Researcher: The target is a type II toxin-antitoxin system RelE/ParE family toxin from Serratia: MADIYLTKTFQGFAARERISDATIVKAAREMQHQRYDANLGGCVYKKRIARAGAGKRGGYRVLIVFRDEDRLFFMRGFAKSERENISADELQGLKHLAALYSWSTTGSYGG

The starting antibody Fv, numbered sequentially along each chain, is: VH: EVQLVESGGGLVQPGGSLRLSCAASGFTFSDYDMHWVRQAPGKGLEWVAYIDPGIGLTYYADSVKGRFTISADTSKNTAYLQMNSLRAEDTAVYYCARNLDPTNPSYLGYWGQGTLVTVSS VL: DIQMTQSPSSLSASVGDRVTITCRASQSISNNLAWYQQKPGKAPKLLIYSASSLESGVPSRFSGSRSGTDFTLTISSLQPEDFATYYCQQVYIMPYTFGQGTKVEIK

Predicted complex (target, then binder):
């Protein structure tokens, strides 16, 4: 079972989009089985999830997830209704933040 | 039927600029990812750029980063490749491609016919 | 970046031959590999995705397999329409790099 961490930005997104803990756990398990839409490098992934509550396909939310071994960090989320885009600078910033999480884990105990 | 049609190729001098277009039809444009792949004459395939039109997420090959910009206009179902500071090694046929399906999002299942860009003095 | 080393660079074969083309990744990519066929003057055509899954409309004489970081495209009985250039592509991590290609020519 992966340990799941949510950034404050992602928590706000999840609340606005009414994304349940069960949906997040499901996405995390899919990530553990290499089911994601793109590997962006630096252990940062793009993951689409189905729109909740409709019962039908016809949209999705896009998650940016950092994976460090057994830990998954849900960094950002996007829904079409919010009209948010991710810039190259923002993606690079998320990768730098992810690298800090990795170094912190490795430097703590090494084992 | 999924169709992708590239346009905008031509002859350009080194240091010049050119904008390629990829007109898409037969699918919901914002639900799929678009790529540019190029092939220099007599050479192999080289992946160039990626966009998720729904969120504006982009990624570039190192050989073009800082010089090329991929973009998309979802109201026109069109992806673009703005090519600046062109070099002789950018001479190639440029293909646009769409991912296979949502379950297999990384594979290039649909390709346009290609458009030729020639960078020569 | 992941390097994809494809071999051979070219081969000559007769109709009916079994043809094997290999592609080696510079690191583990799991099953994140595609095979494409390209004929002169045409766009590439996806043959195989996920290392071994056959794309719709592709003849069953084509197959793909993986052993560690080594990937193989096999044509069990070469047909006249199979003379083309074949490319592998890793789709594990961006940038999605291609192998250099294998040209299959008539003997």
């Amino acid at each position: 079972m992966a340990d799941i961490y949510l950034t404050k930005t992602f928590q706000g997104f999840a609340a606005r989009e009414r994304i349940s803990d069960a949906t997040i756990v499901k996405a995390a398990r899919e990530m553990q089985h290499q089911r994601y839409d793109a590997n962006l490098g630096g252990c940062v992934y793009k993951k689409r999830i189905a729109r909740a509550g409709a019962g039908k396909r016809g949209g999705y939310r896009v998650l940016i997830v950092f994976r460090d071994e057994d830990r998954l960090f849900f960094m950002r989320g996007f829904a079409k209704s919010e009209r948010e885009n991710i810039s190259a600078d923002e993606l690079q910033g998320l990768k730098h933040l992810a690298a800090l999480y990795s170094w912190s884990t490795t430097g703590s105990y090494g084992g | 039927e999924v169709q992708l049609v590239e346009s905008g190729g031509g002859l350009v001098q080194p240091g010049g600029s050119l904008r390629l277009s990829c007109a898409a039809s037969g699918f919901t444009f914002s639900d799929y990812d678009m790529h540019w792949v190029r092939q220099a004459p007599g050479k192999g395939l080289e992946w160039v750029a990626y966009i998720d039109p729904g969120i504006g997420l982009t990624y570039y090959a190192d050989s073009v980063k800082g010089r090329f910009t991929i973009s998309a206009d979802t109201s026109k179902n069109t992806a673009y490749l703005q090519m600046n500071s062109l070099r002789a090694e950018d001479t190639a046929v440029y293909y646009c491609a769409r991912n296979l399906d949502p379950t297999n999002p990384s594979y290039l299942g649909y390709w346009g016919q290609g458009t030729l860009v020639t960078v020569s003095s | 970046d992941i390097q994809m080393t494809q071999s051979p660079s070219s081969l000559s074969a007769s109709v009916g031959d079994r043809v094997t083309i290999t592609c080696r990744a510079s690191q583990s990519i799991s099953n994140n590999l595609a095979w494409y066929q390209q004929k002169p003057g045409k766009a590439p055509k996806l043959l195989i995705y996920s290392a071994s899954s056959l794309e719709s409309g592709v003849p069953s004489r084509f197959s793909g397999s993986r052993s560690g970081t080594d990937f193989t495209l096999t044509i069990s009985s070469l047909q006249p329409e199979d003379f083309a250039t074949y490319y592998c592509q890793q789709v594990y991590i961006m940038p999605y790099t291609f192998g250099q290609g294998t040209k299959v020519e008539i003997k």

Modeller: All structures and binding changes here are computed, and none is confirmed by measurement.

Researcher: Suppose heavy-chain G54R is present. Does the antibody become a poorer binder?

Modeller: Yes, a far poorer one in the prediction. G54, in CDR-H2, only grazes target N85, and with arginine there is no reliable pose. A long, positive side chain may be hard to accommodate near target K46 and K80. The starting design remains the template.

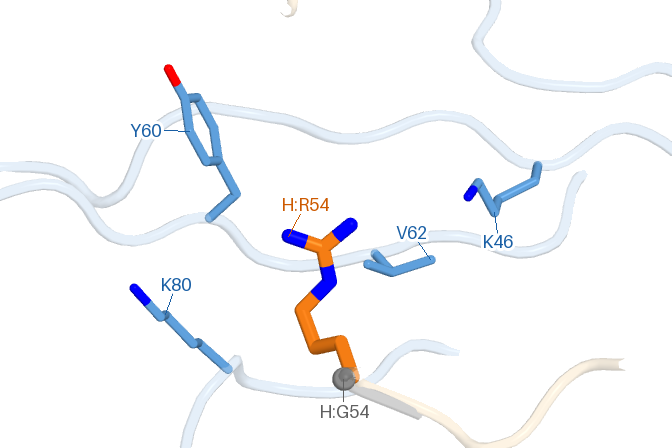
Heavy-chain G54R with target K46, Y60, V62 and K80, showing the old side chain in gray, the new in orange and target residues in blue. Throughout, dashed lines are the polar contacts of just the one model drawn; the discussion ignores those that don't recur across predictions.

Researcher: What is the expected outcome of heavy-chain G54A/D101G relative to the template?

Modeller: Likely improved, and this becomes the template. Alanine's small methyl group brushes target R48, E84 and N85. Position 101, in CDR-H3, has no steady contact before or after, but neighbouring P102 now packs against target Y60. Glycine may let that loop settle closer, though neither substitution can be credited separately.

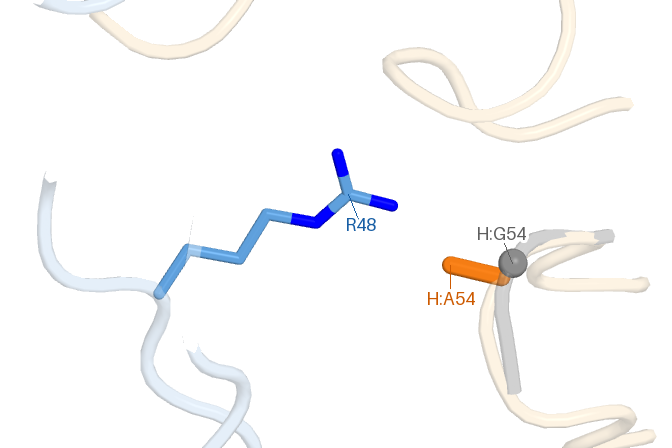
Heavy-chain G54A with target R48.

Researcher: What would you expect light-chain N32K to do to binding strength?

Modeller: Probably strengthen it. The CDR-L1 asparagine has no lasting contact, whereas lysine hydrogen-bonds to the backbone of target Q34 and lies against Q34 and Y36. Its extra length seems to bridge a gap, offering an amine for the bond and a hydrocarbon stem for packing. It joins the template.

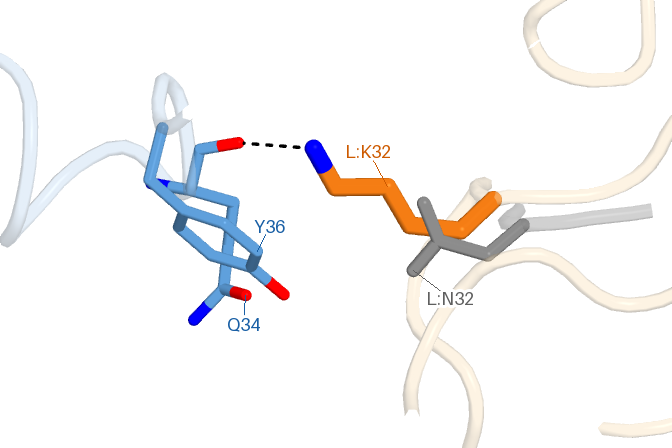
Light-chain N32K with target Q34 and Y36.

Researcher: Does heavy-chain D52L/L57F tend to improve or spoil binding?

Modeller: It is predicted to spoil it badly, leaving no dependable pose. In the template's CDR-H2, D52 forms salt bridges with target K46 and R48, and L57 rests against target L40, K46 and I86. Leucine cannot pair with those charges, and phenylalanine may crowd its site. Either could be responsible.

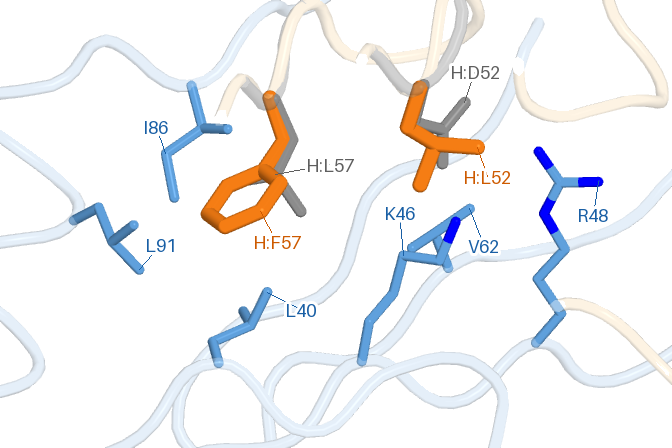
Heavy-chain D52L/L57F laid onto the template's pose, with target L40, K46, R48 and I86.

Researcher: Classify heavy-chain D52N as affinity-enhancing, affinity-reducing or neutral.

Modeller: Strongly affinity-reducing, as computed, with no convincing pose. Asparagine is close to aspartate in size and can still hydrogen-bond, but it is uncharged. That suggests target K46 and R48 need a negative partner here, and polarity alone is insufficient.

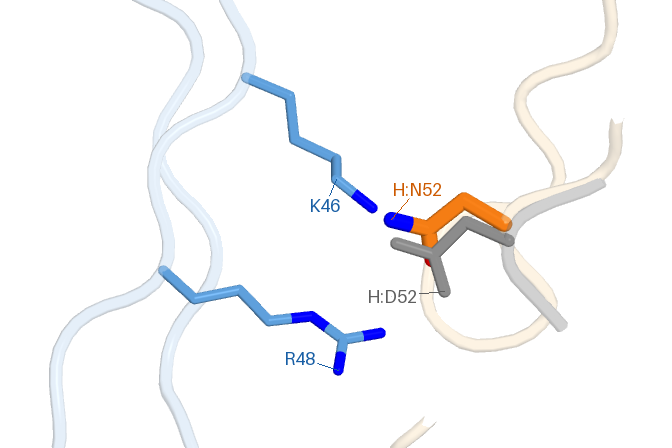
Heavy-chain D52N laid onto the template's pose, with target K46 and R48.

Researcher: Is the effect of heavy-chain L57R/S106F with light-chain S30T/I93F positive, negative or null?

Modeller: Sharply negative in the prediction, and the pose is uncertain. Arginine brings positive charge to a largely nonpolar site beside target K46. Heavy-chain S106 loses the hydroxyl it offers to the target D37 backbone. Light-chain I93, against target N39 and G41, becomes bulkier, while light-chain S30 only skims target Q34. The individual effects cannot be separated.

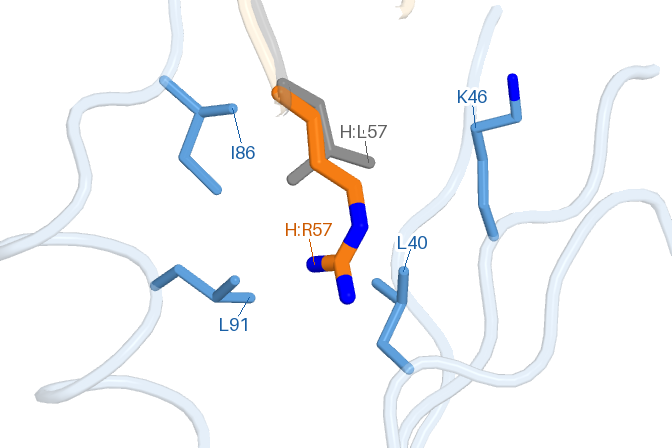
Heavy-chain L57R laid onto the template's pose, with target L40, K46, I86 and L91.

Researcher: Suppose we have heavy-chain S30W/D52H/S106N with light-chain I93N. Is that a poorer binder?

Modeller: Yes, predicted to be much poorer, without a trustworthy pose. Histidine removes the charge facing target K46 and R48, which could suffice, judging by D52N. Tryptophan also adds bulk near target R48 and K80, and the asparagines replace residues that contact target D37, N39 and G41.

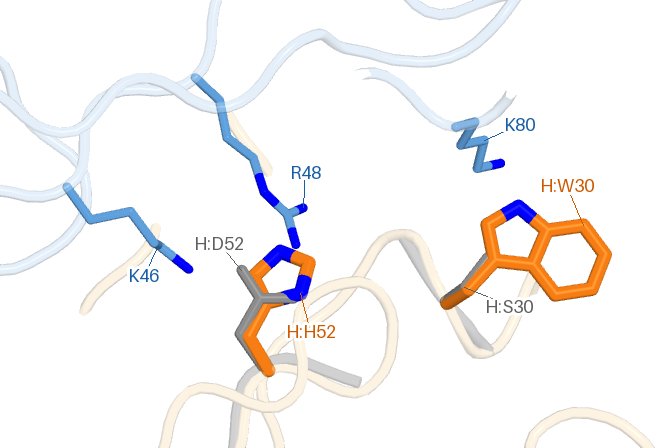
Heavy-chain S30W/D52H laid onto the template's pose, with target K46, R48 and K80.

Researcher: How should heavy-chain D33I with light-chain S30A compare with the template?

Modeller: Likely severely impaired, and no clear pose emerges. Heavy-chain D33, in CDR-H1, shares the job of pairing with target K46 and R48, which isoleucine cannot do. Light-chain S30 hardly reaches target Q34, so the lost acid is the likelier cause, though this round does not isolate it.

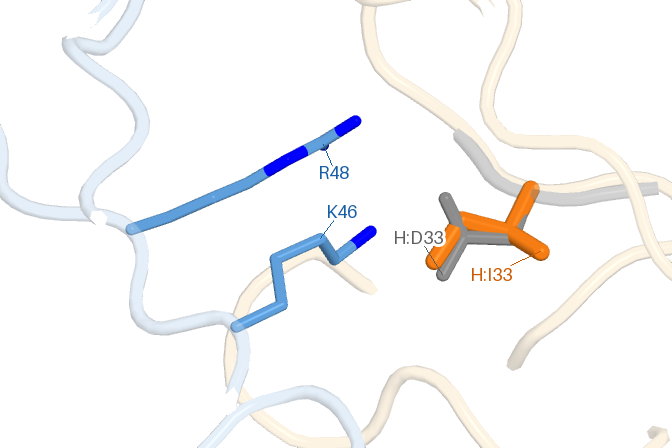
Heavy-chain D33I laid onto the template's pose, with target K46 and R48.

Researcher: What do you expect from heavy-chain D33F alone?

Modeller: Probably much weaker binding, again with no reliable pose. An aromatic ring can sit favorably against lysine or arginine, but here it apparently cannot replace salt bridges to target K46 and R48. Heavy-chain D52 is still present, so the site seems to need both aspartates.

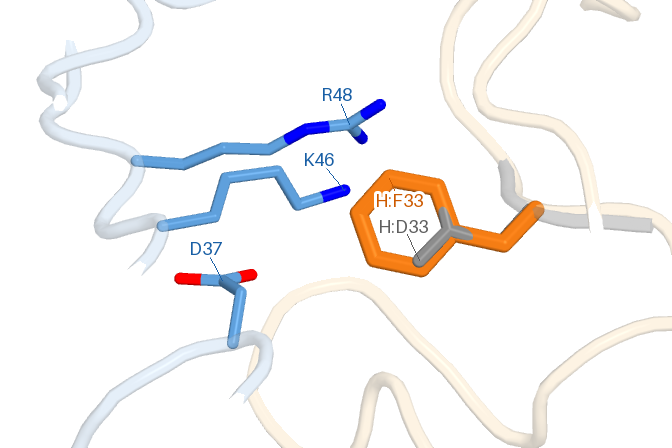
Heavy-chain D33F laid onto the template's pose, with target D37, K46 and R48.

Researcher: Does heavy-chain G56S with light-chain Y96G help or harm binding?

Modeller: It is expected to harm it greatly, and the pose is unresolved. Heavy-chain G56 just grazes target N85 and I86, and light-chain Y96 grazes target D37, A38 and N39. Such light contacts do not explain the loss. The glycine may permit a particular CDR-H2 turn, or the tyrosine may support the surrounding loops.

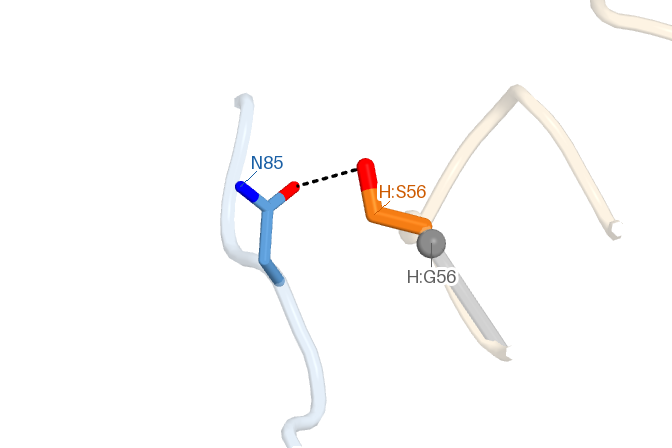
Heavy-chain G56S with target N85.

Researcher: How would you classify heavy-chain D33G/D52S with light-chain S30P/M94F?

Modeller: Strongly affinity-reducing by prediction, with no credible pose. Both aspartates that pair with target K46 and R48 are gone, a plausible cause in itself. Light-chain M94 bonds to target N39 backbone to backbone, which phenylalanine could in principle preserve. Its effect, like that of proline near target Q34, is masked.

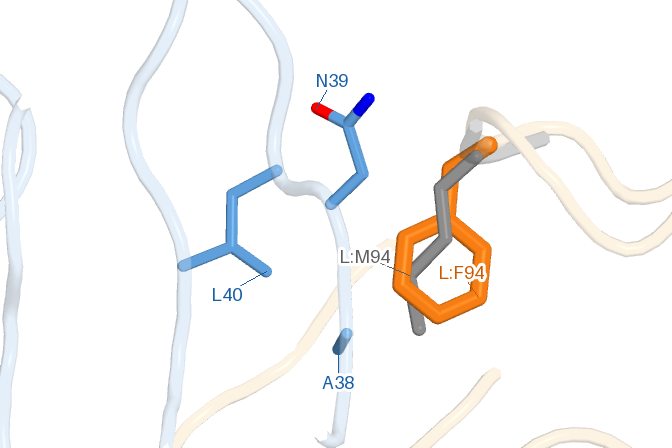
Light-chain M94F laid onto the template's pose, with target A38, N39 and L40.

Researcher: Is heavy-chain Y50R/D52E with light-chain Y92N/Y96E positive, negative or null for affinity?

Modeller: Computed to be very negative, with the pose in doubt. Heavy-chain Y50 hydrogen-bonds to target K46, so arginine would bring like charges together. Glutamate keeps the charge at position 52 but reaches farther. The light chain loses the rings of Y92, whose backbone bonds to target Y36 and N39, and of Y96, near target D37. Whether glutamate alone could serve at 52 remains open.

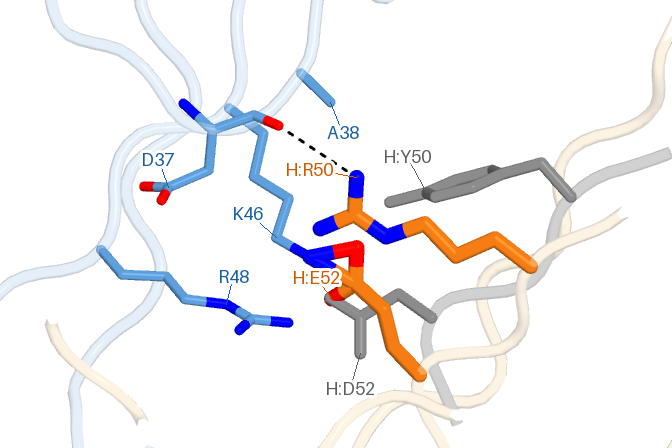
Heavy-chain Y50R/D52E with target D37, A38, K46 and R48.

Researcher: Suppose heavy-chain G56L is present. Does binding get poorer?

Modeller: Yes, poorer as modelled, so the template stands. Leucine packs against target N85, which glycine only brushes, so the contacts do not account for the decline. Glycine allows backbone angles that other residues resist, and this turn may depend on them.

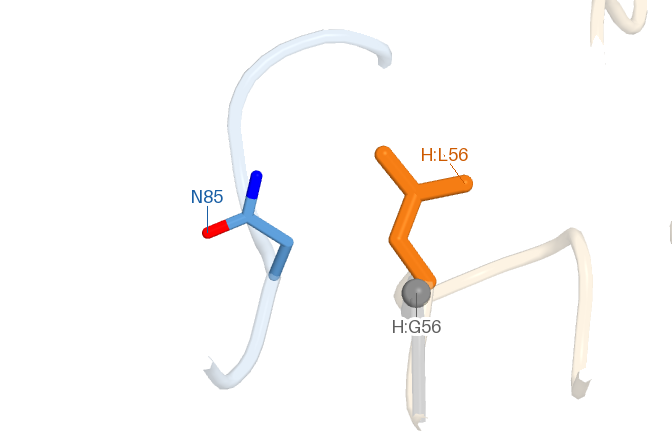
Heavy-chain G56L with target N85.

Researcher: What is expected of heavy-chain S30G/Y32A/L57T with light-chain Y96N?

Modeller: Likely much impaired relative to the template, with no settled pose. Threonine offers less nonpolar surface than leucine to target L40, K46 and I86. The other substitutions trim side chains that lightly touch the target: heavy-chain S30 and Y32 near R48, and light-chain Y96 near D37 to N39. Lost packing is plausible, but no single substitution can be blamed.

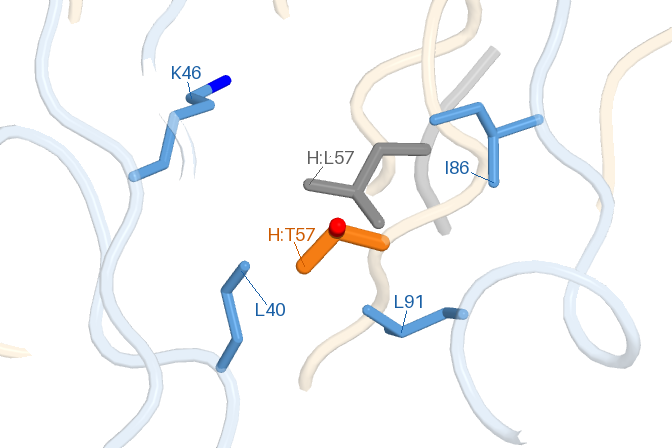
Heavy-chain L57T with target L40, K46, I86 and L91.

Researcher: What would heavy-chain Y50F/N99D/L108F with light-chain E55Q do to binding strength?

Modeller: Probably strengthen it, and all four enter the template. Phenylalanine at 50 gives up the hydrogen bond to target K46 and only skims target L40, so that bond appears dispensable here. The other positions have no steady target contact before or after, yet heavy-chain P102 gains packing against target R48. N99D and L108F might reshape CDR-H3, and the added acid might suit the nearby positive charges, but the source of the gain is unresolved.

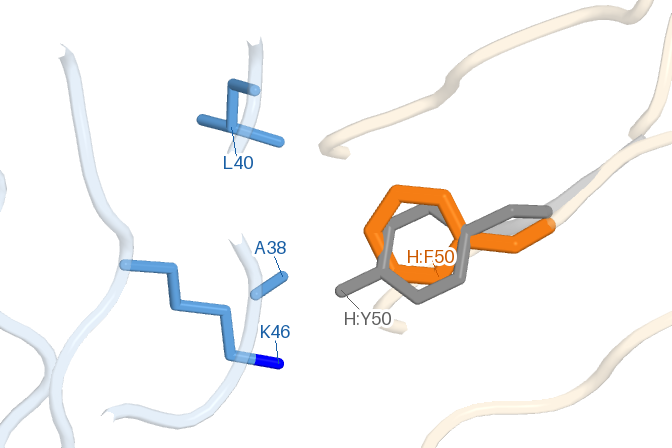
Heavy-chain Y50F with target A38, L40 and K46.

Researcher: Does heavy-chain G56E tend to improve or spoil binding?

Modeller: It is predicted to spoil it badly. Glutamate both hydrogen-bonds to and packs against target N85, more contact than glycine makes, so contacts again fail to explain the outcome. Together with G56L and the variant containing G56S, this suggests that the loop prefers no side chain here.

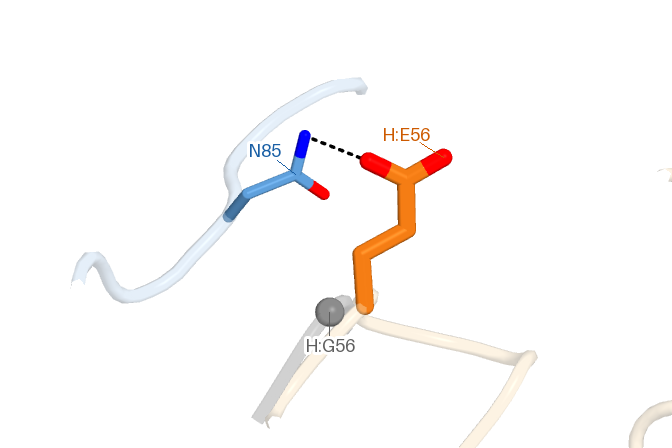
Heavy-chain G56E with target N85.

Researcher: Which class fits heavy-chain Y32D/A54E/I55R with light-chain I93H?

Modeller: Strongly affinity-reducing in the prediction, with no dependable pose. Heavy-chain I55 nestles against target V62, F78 and I86 and bonds backbone to backbone with I86, so arginine would put charge into a hydrophobic patch. Glutamate at 54 may be too large, as arginine seems to be. Heavy-chain Y32 near target R48 and light-chain I93 against target N39 and G41 also change, so the cause is uncertain.

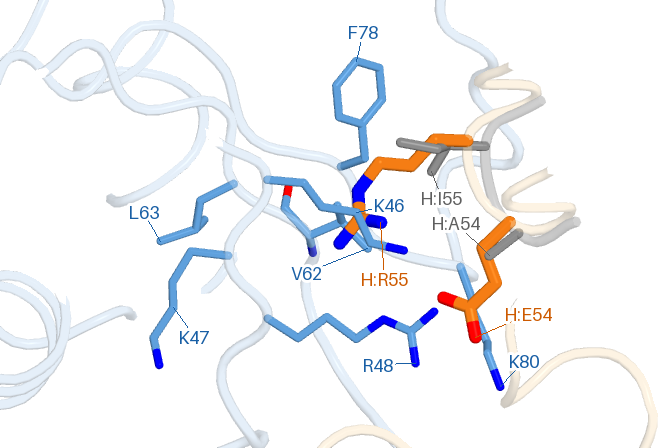
Heavy-chain A54E/I55R laid onto the template's pose, with target K46, R48, V62, F78 and K80.

Researcher: Is the effect of heavy-chain D52W with light-chain S30N positive, negative or null?

Modeller: Predicted to be strongly negative, leaving no reliable pose. In this template, heavy-chain D52 lies against target K46 and forms a salt bridge with it. Tryptophan removes the charge and adds considerable bulk. That seems more consequential than the light-chain change at a position scarcely touching target Q34.

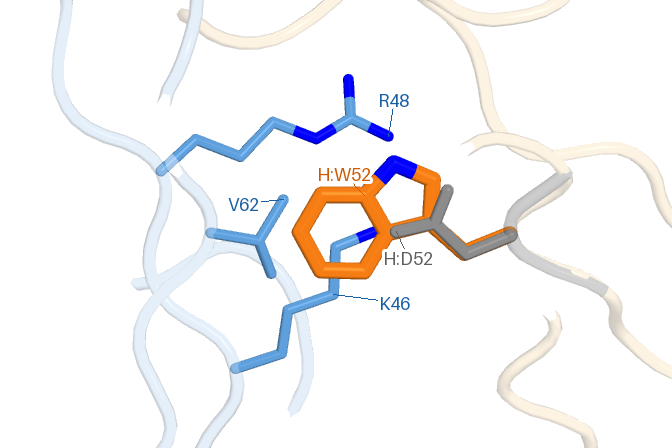
Heavy-chain D52W laid onto the template's pose, with target K46, R48 and V62.

Researcher: Which design comes out best overall?

Modeller: The one carrying heavy-chain Y50F/G54A/N99D/D101G/L108F and light-chain N32K/E55Q. It is predicted to bind far better than the start, with moderate confidence in its interface.

Its sequence is: VH: EVQLVESGGGLVQPGGSLRLSCAASGFTFSDYDMHWVRQAPGKGLEWVAFIDPAIGLTYYADSVKGRFTISADTSKNTAYLQMNSLRAEDTAVYYCARDLGPTNPSYFGYWGQGTLVTVSS VL: DIQMTQSPSSLSASVGDRVTITCRASQSISNKLAWYQQKPGKAPKLLIYSASSLQSGVPSRFSGSRSGTDFTLTISSLQPEDFATYYCQQVYIMPYTFGQGTKVEIK

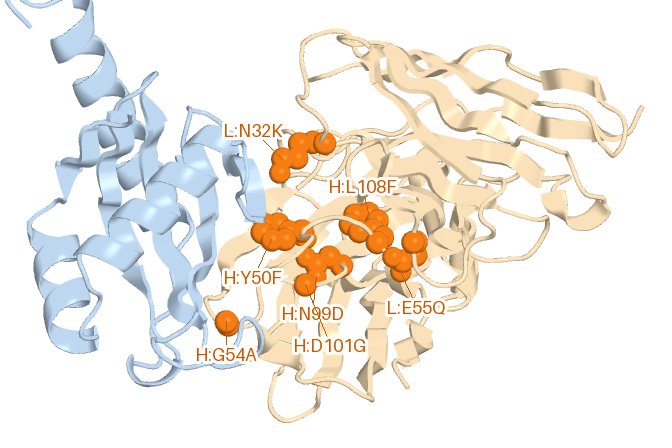
The final complex, with the target in pale blue, the antibody in pale orange and side chains that differ from the start as orange spheres.

Researcher: What does this target want from a binder?

Modeller: The predictions favor aspartates at heavy-chain 33 and 52, facing the basic patch of target K46 and R48. Heavy-chain S30 and D31 extend that polar network to target K80. Alongside it, they favor keeping the aliphatic heavy-chain I55 and L57 against target L40, V62, F78, I86 and L91, although those positions change only in combinations. Nearby, heavy-chain 54 does best small and 56 as glycine.

In the best model, CDR-H3 sets P102 against target R48 and Y60, and P105 and S106 against target D37. Light-chain residues 92 to 94 hold the stretch around target N39, largely through backbone bonds, and lysine at light-chain 32 reaches target Q34 and Y36. That lysine is the only gain traced to a single substitution.

The predictions argue against neutralizing either aspartate, putting long or charged side chains at heavy-chain 54 to 57, or assuming that an added contact means a better design.